A tryptophan on a helix near the N-terminus marks the binding site on this target, an XRE family transcriptional regulator from Enterobacteriaceae. The binder is a helical miniprotein of 94 residues. All structures and effects on binding described here are computed rather than measured, and may be mistaken.

Target sequence: MTGWELRIWRKSMLWSREKAAREFGVTQRTWHAWENAVQVDVTVWRTTQALSVRDLLPHMQGMRKADIIRRLENELGETAEDV

Starting design: SLLKELKDRYLSSPASPELAIEFIRTVAQEWKEDLAEYQKKFYKSEAPEKVREGSREIVKFLFKRFGLSQKPEVVEEATKIMQDVIMAELKAQQ

Binder helices 2 and 3 cover the target's Trp4, Ile8 and Ser12, while helix 1 lies against its Leu14, Asp55 and His59. Each mutant is made from and compared with the working design, the best so far.

L3V+F42T+K64R is predicted to be neutral. Val3 keeps the leucine's contact with target Leu14, and Thr42 brushes target Trp4. In helix 3, Arg64 loses a backbone hydrogen bond to target Asn74, which suggests that this bond is dispensable.

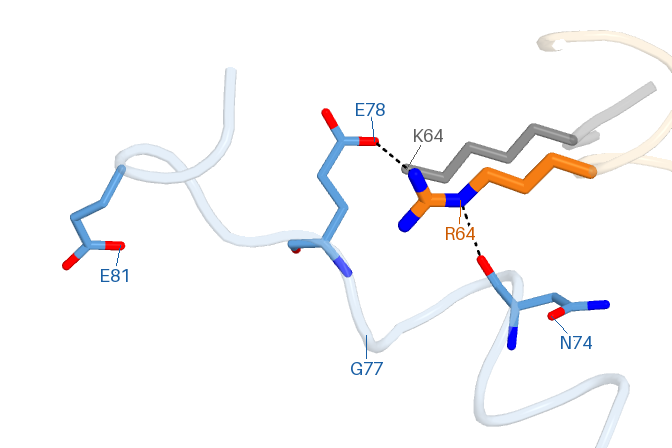
K64R is shown near target Asn74 and Glu78, with the old side chain gray, the new one orange and target residues blue. These views use one predicted model apiece and draw its polar contacts as dashes; only those that persist from model to model count as bonds in the text.

L11R+R65T+G67D is predicted to bind far worse. Leu11 lay against target Leu56 and His59, while Arg65 bonded to target Ser12 and Asp55. Threonine lacks arginine's reach and charge, a plausible cause, but the mutant cannot be placed reliably and no swap is isolated.

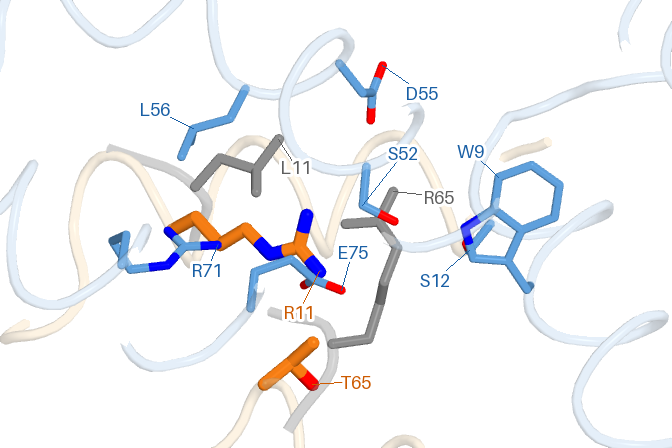
R65T and L11R are overlaid on the earlier pose, near target Ser12, Asp55 and Leu56.

Y10D+E37W is expected to hurt. Asp10 gives up the tyrosine's faint touch on target Arg71, and Trp37 only grazes target Arg7 and Asn36. Binder Trp31 also slips off target Ser12, but these small changes offer no clear explanation.

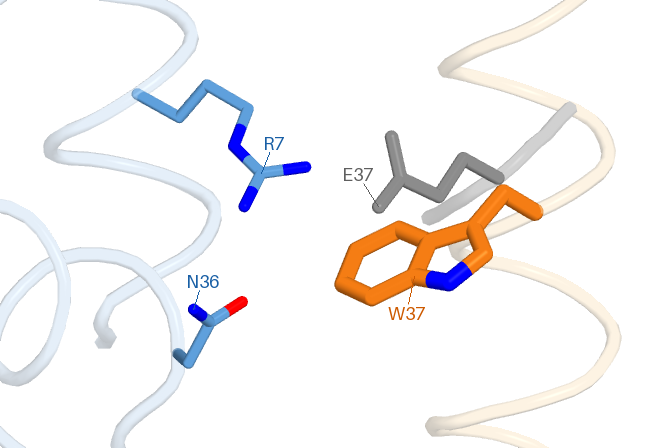
E37W is shown beside target Arg7 and Asn36.

D8T+K41G+K64L is predicted to diminish binding sharply, leaving no trustworthy model of the complex. Asp8 had rested on target His59, and the backbone of Lys64 had bonded to target Asn74. Lys41 had no lasting partner, though glycine there could destabilize helix 2.

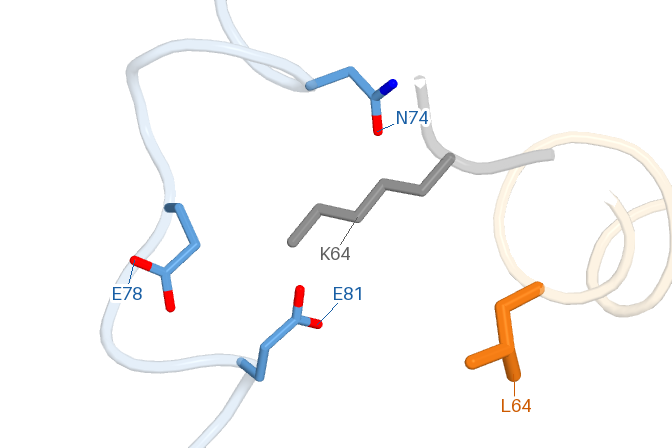
K64L is overlaid on the earlier pose, near target Asn74, Glu78 and Glu81.

With W31Q+E37H, the design is predicted to bind worse. In helix 2, Trp31 spanned target Ile8, Lys11 and Ser12, whereas glutamine reaches only Ile8. Binder position 37 makes no steady contact either way, so losing the broad ring is the likelier cause.

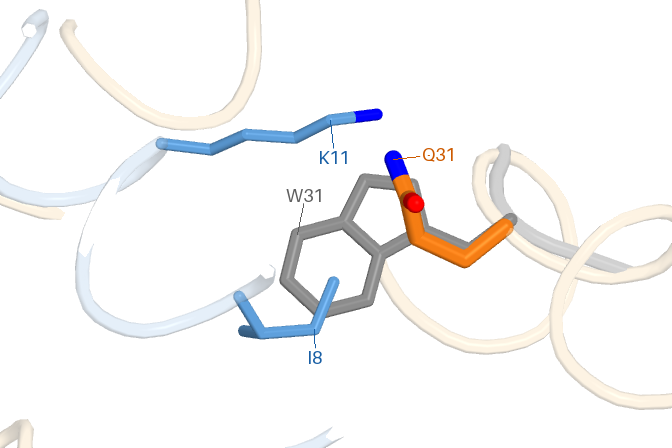
W31Q is shown by target Ile8 and Lys11, with the old binder overlaid on the new pose.

I58W+G67Y is predicted to be strongly deleterious. Ile58 in helix 3 sat against target Trp4, and Gly67, in a loop, skimmed target Arg71 and Asn74. A large ring could crowd either spot, though there is no dependable structure to check.

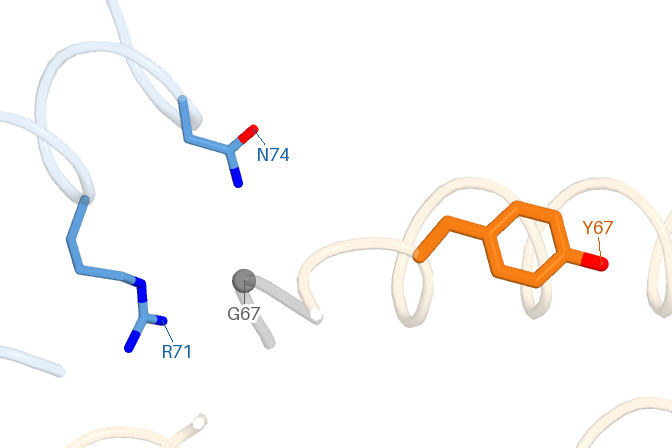
G67Y is overlaid on the earlier pose, beside target Arg71 and Asn74.

K7Y+F61R is predicted to diminish binding. Tyr7 replaces a salt bridge to target Asp55 with a hydrogen bond and releases the backbone of target Ser12. Arg61 pairs with target Glu5 but leaves the target's Ile8 and Trp9, which phenylalanine covered. The new charge pair apparently cannot repay these losses.

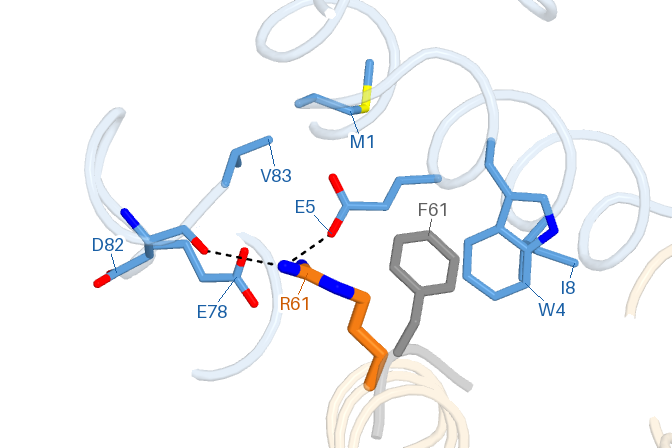
F61R is shown among target Trp4, Glu5 and Ile8.

K7A+I58L+L62E is expected to hurt badly, and its placement on the target is uncertain. Alanine cannot make the lysine's bonds to target Ser12 and Asp55. Leu58 changes the shape facing target Trp4, and Glu62 puts a charge where leucine met target Ile8, probably a costly place to bury one.

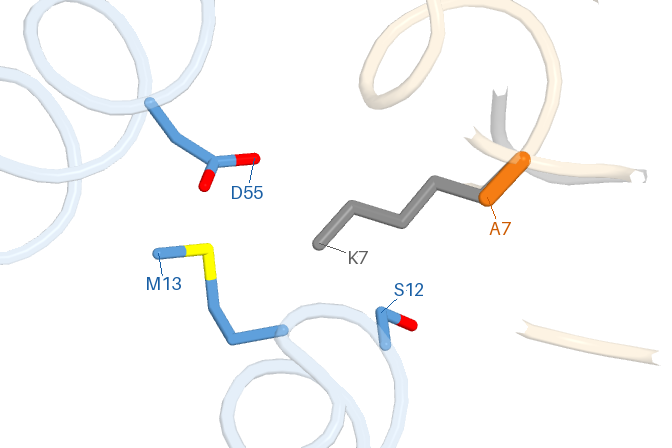
K7A is shown with target Ser12, Met13 and Asp55.

W31Q+L35K is predicted to bind much worse, with no convincing docked arrangement. The drop exceeds that of the earlier mutant carrying W31Q, which casts suspicion on Lys35. Leucine there only brushed target Ile8, but a charge may be unwelcome beside that nonpolar patch.

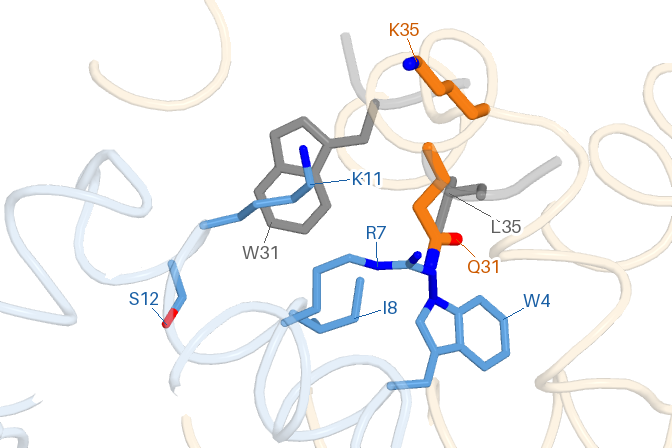
W31Q and L35K are shown near target Trp4, Ile8 and Lys11.

D8R+F61I is predicted to leave binding about the same. Arg8 touches target His59 more lightly than aspartate did. Ile61 loses target Trp9 but, unlike the earlier arginine, holds target Ile8, suggesting that a nonpolar side chain can serve here without a ring.

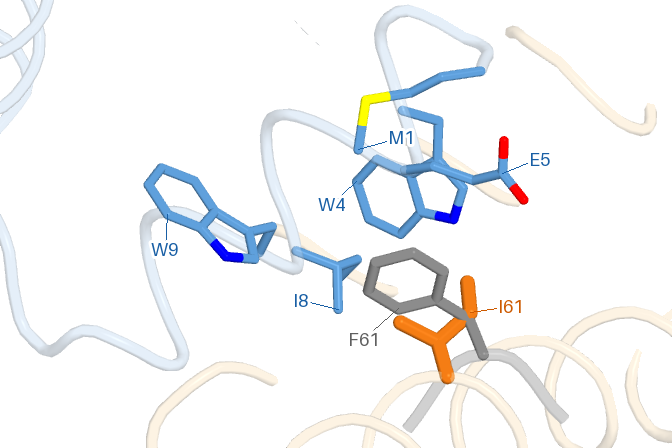
F61I is shown with target Glu5, Ile8 and Trp9.

Y38I+G67D is predicted to boost binding greatly. In helix 2, Tyr38 met only target Trp4, while isoleucine fits against the target's Trp4, Arg7 and Ile8. Where glycine hardly reached, Asp67 forms a salt bridge with target Arg70, leans on target Arg71 and hydrogen-bonds to target Asn74. Closer nonpolar packing and complementary charge may both contribute. This mutant becomes the working design.

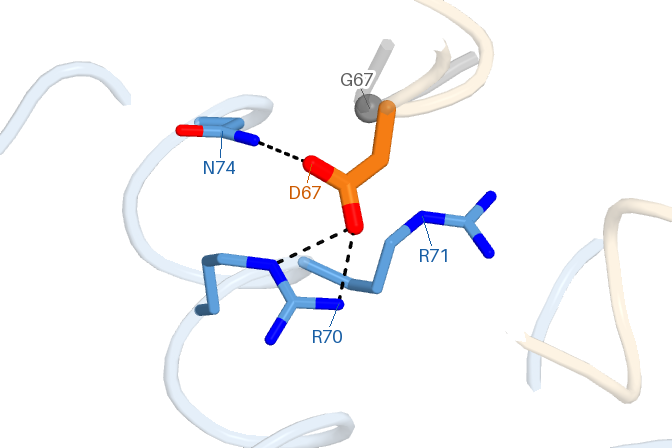
G67D is shown with target Arg70, Arg71 and Asn74.

L11R+F42Y is predicted to be deleterious. Arg11 gains polar bonds to target Asp55 and His59 but abandons target Leu56. Tyr42 bonds to the backbone of target Glu35 while losing target Gly3. Added polar bonds may fail to pay because their partners must first shed water.

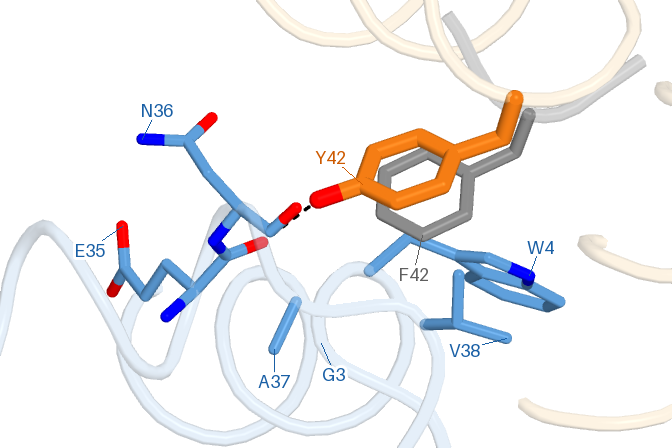
F42Y is shown near target Gly3, Trp4, Glu35 and Asn36.

K4G+D8I+D67L is expected to make little difference. The helix 1 swaps loosen contacts with target Leu14 and His59. Leu67 loses the salt bridge yet still lies along target Arg70, Arg71 and Asn74, so packing may substitute for charge in this loop.

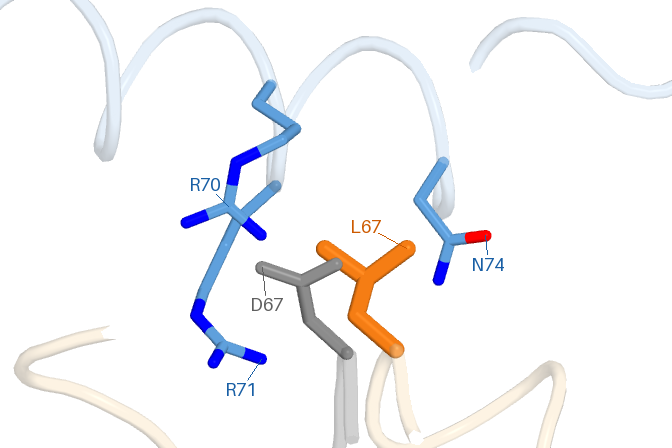
D67L is shown beside target Arg70, Arg71 and Asn74.

K7I+V51I is predicted to be neutral. Ile7 forfeits the lysine's polar bonds, including the bridge to target Asp55, but rests on target Ser12 and Leu14, which perhaps compensates. Binder position 51 stays clear of the target.

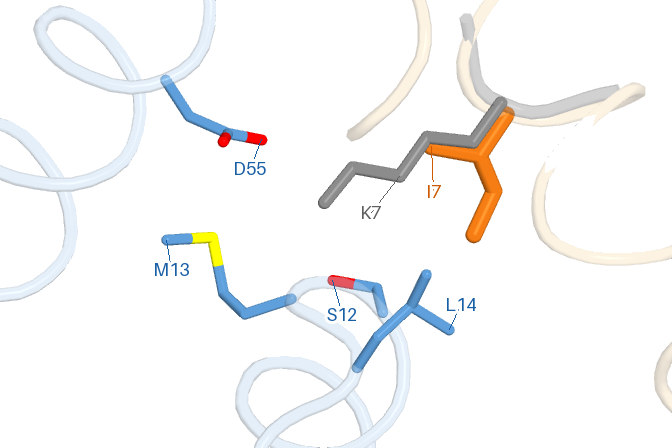
K7I is shown with target Ser12, Leu14 and Asp55.

D34T+I38N+E57S is predicted to diminish binding severely, and no reliable complex emerges. Asp34 had bridged target Arg7 and Lys11, while Ile38 and Glu57 both touched target Trp4. Removing the charge at binder position 34 and making position 38 polar could each undermine helix 2's hold.

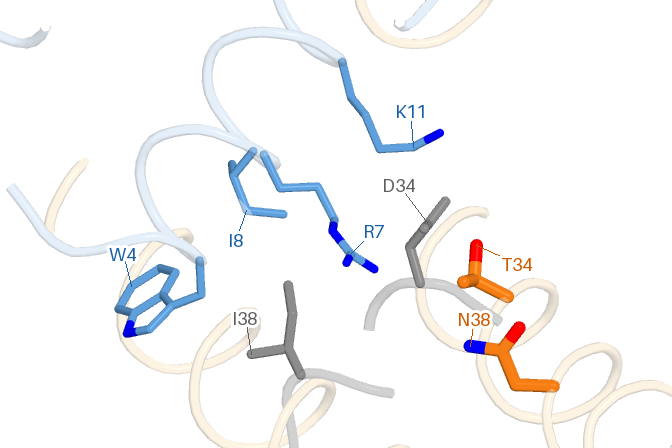
D34T and I38N are overlaid on the earlier pose, by target Trp4, Arg7, Ile8 and Lys11.

D8L+L11A+D67Q is expected neither to help nor to hurt. The helix 1 swaps surrender packing on target Leu56 and His59, while Gln67 hydrogen-bonds to target Arg70 in place of the salt bridge. Binder Leu11 thus seems expendable here, so its loss alone may not explain the mutants carrying L11R.

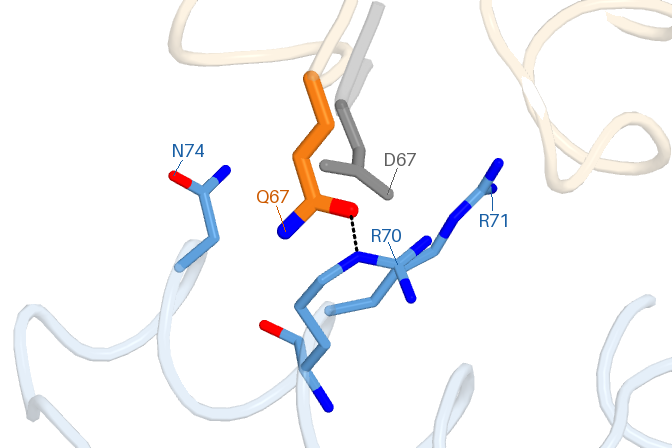
D67Q is shown next to target Arg70, Arg71 and Asn74.

Y10L+E37D+I58V is predicted to bind better. Leu10 retains a backbone hydrogen bond to target Arg71, and Asp37 retains a salt bridge to target Arg7. The smaller Val58 touches target Ile8 as well as Trp4, and binder Ser12 and Ser13 gain hydrogen bonds to target His59 and Arg71, respectively. The binder may be seating more snugly, though no single swap can be credited. All three pass into the working design.

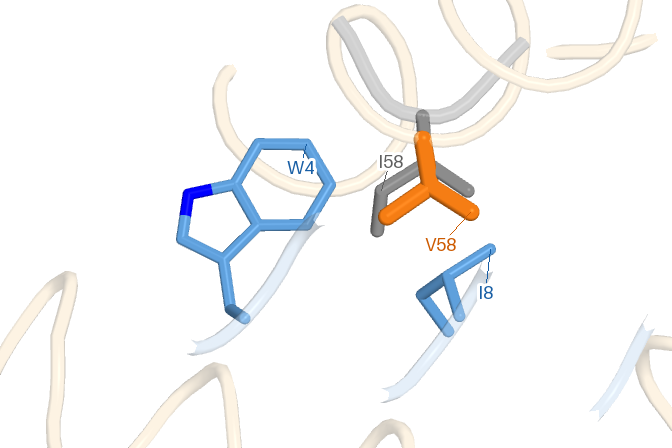
I58V is shown with target Trp4 and Ile8.

L10W+S12L+K64T is expected to hurt. Trp10 and Thr64 lose backbone hydrogen bonds to target Arg71 and Asn74, respectively, and Leu12 cannot reproduce the serine's bond to target His59. Binder Ser13 also releases target Arg71, pointing to a poorer fit at the end of helix 1.

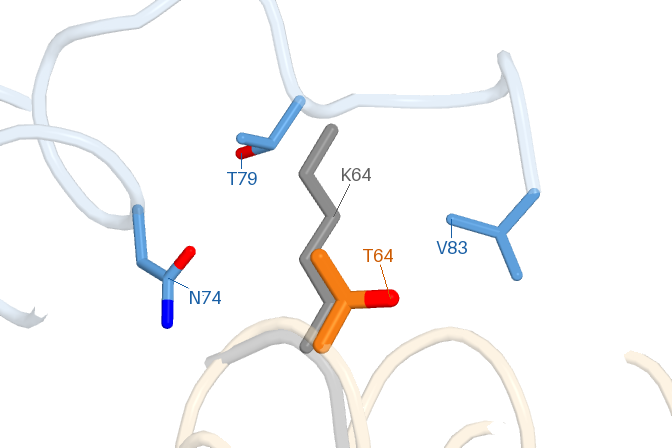
K64T is shown near target Asn74, Thr79 and Val83.

K7V+L10K+F42Q is predicted to bind far worse, and its position on the target is unresolved. Valine cannot keep the lysine's bridge to target Asp55, Lys10 may repel target Arg71, and Gln42 removes a ring that covered target Gly3, Trp4 and Asn36. Any of these could contribute.

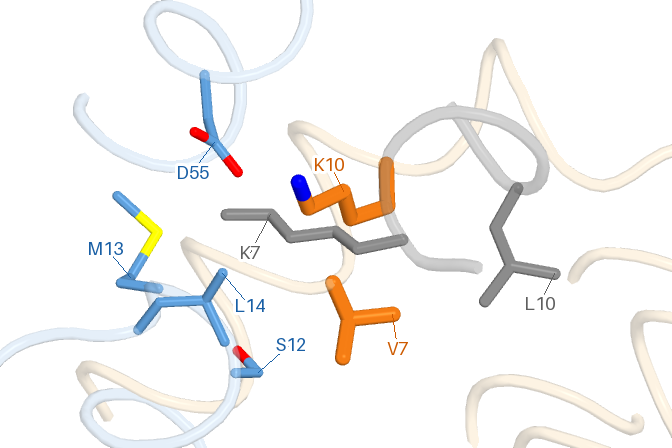
L10K and K7V are overlaid on the earlier pose, near target Ser12, Leu14 and Asp55.

The best design overall carries Y10L+E37D+Y38I+I58V+G67D. It is predicted to bind far better than the start, with a confidently modelled interface.

Final design: SLLKELKDRLLSSPASPELAIEFIRTVAQEWKEDLADIQKKFYKSEAPEKVREGSREVVKFLFKRFDLSQKPEVVEEATKIMQDVIMAELKAQQ

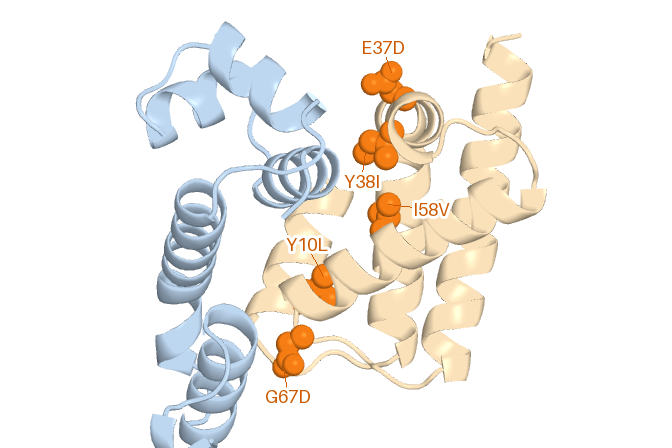
The whole final complex is shown with the target pale blue, the binder pale orange and side chains that differ from the start as orange spheres.

The predictions favor a nonpolar surface over the target's Trp4 and Ile8. On the binder, this means compact branched side chains at positions 38 and 58, aromatic rings at 31 and 42, and hydrophobic residues at 61 and 62. Around that core they favor complementary charges: binder Asp34 by target Arg7 and Lys11, binder Asp37 by target Arg7, and binder Lys7 and Arg65 by target Asp55, although isoleucine also serves at position 7. Binder position 67 accepts aspartate, glutamine or leucine against target Arg70, and serine at binder position 12 suits target His59.

The changes to avoid, judging from mutants that combined several swaps, are charged or polar side chains in the nonpolar core, extra bulk at binder position 58 and arginine at binder position 11.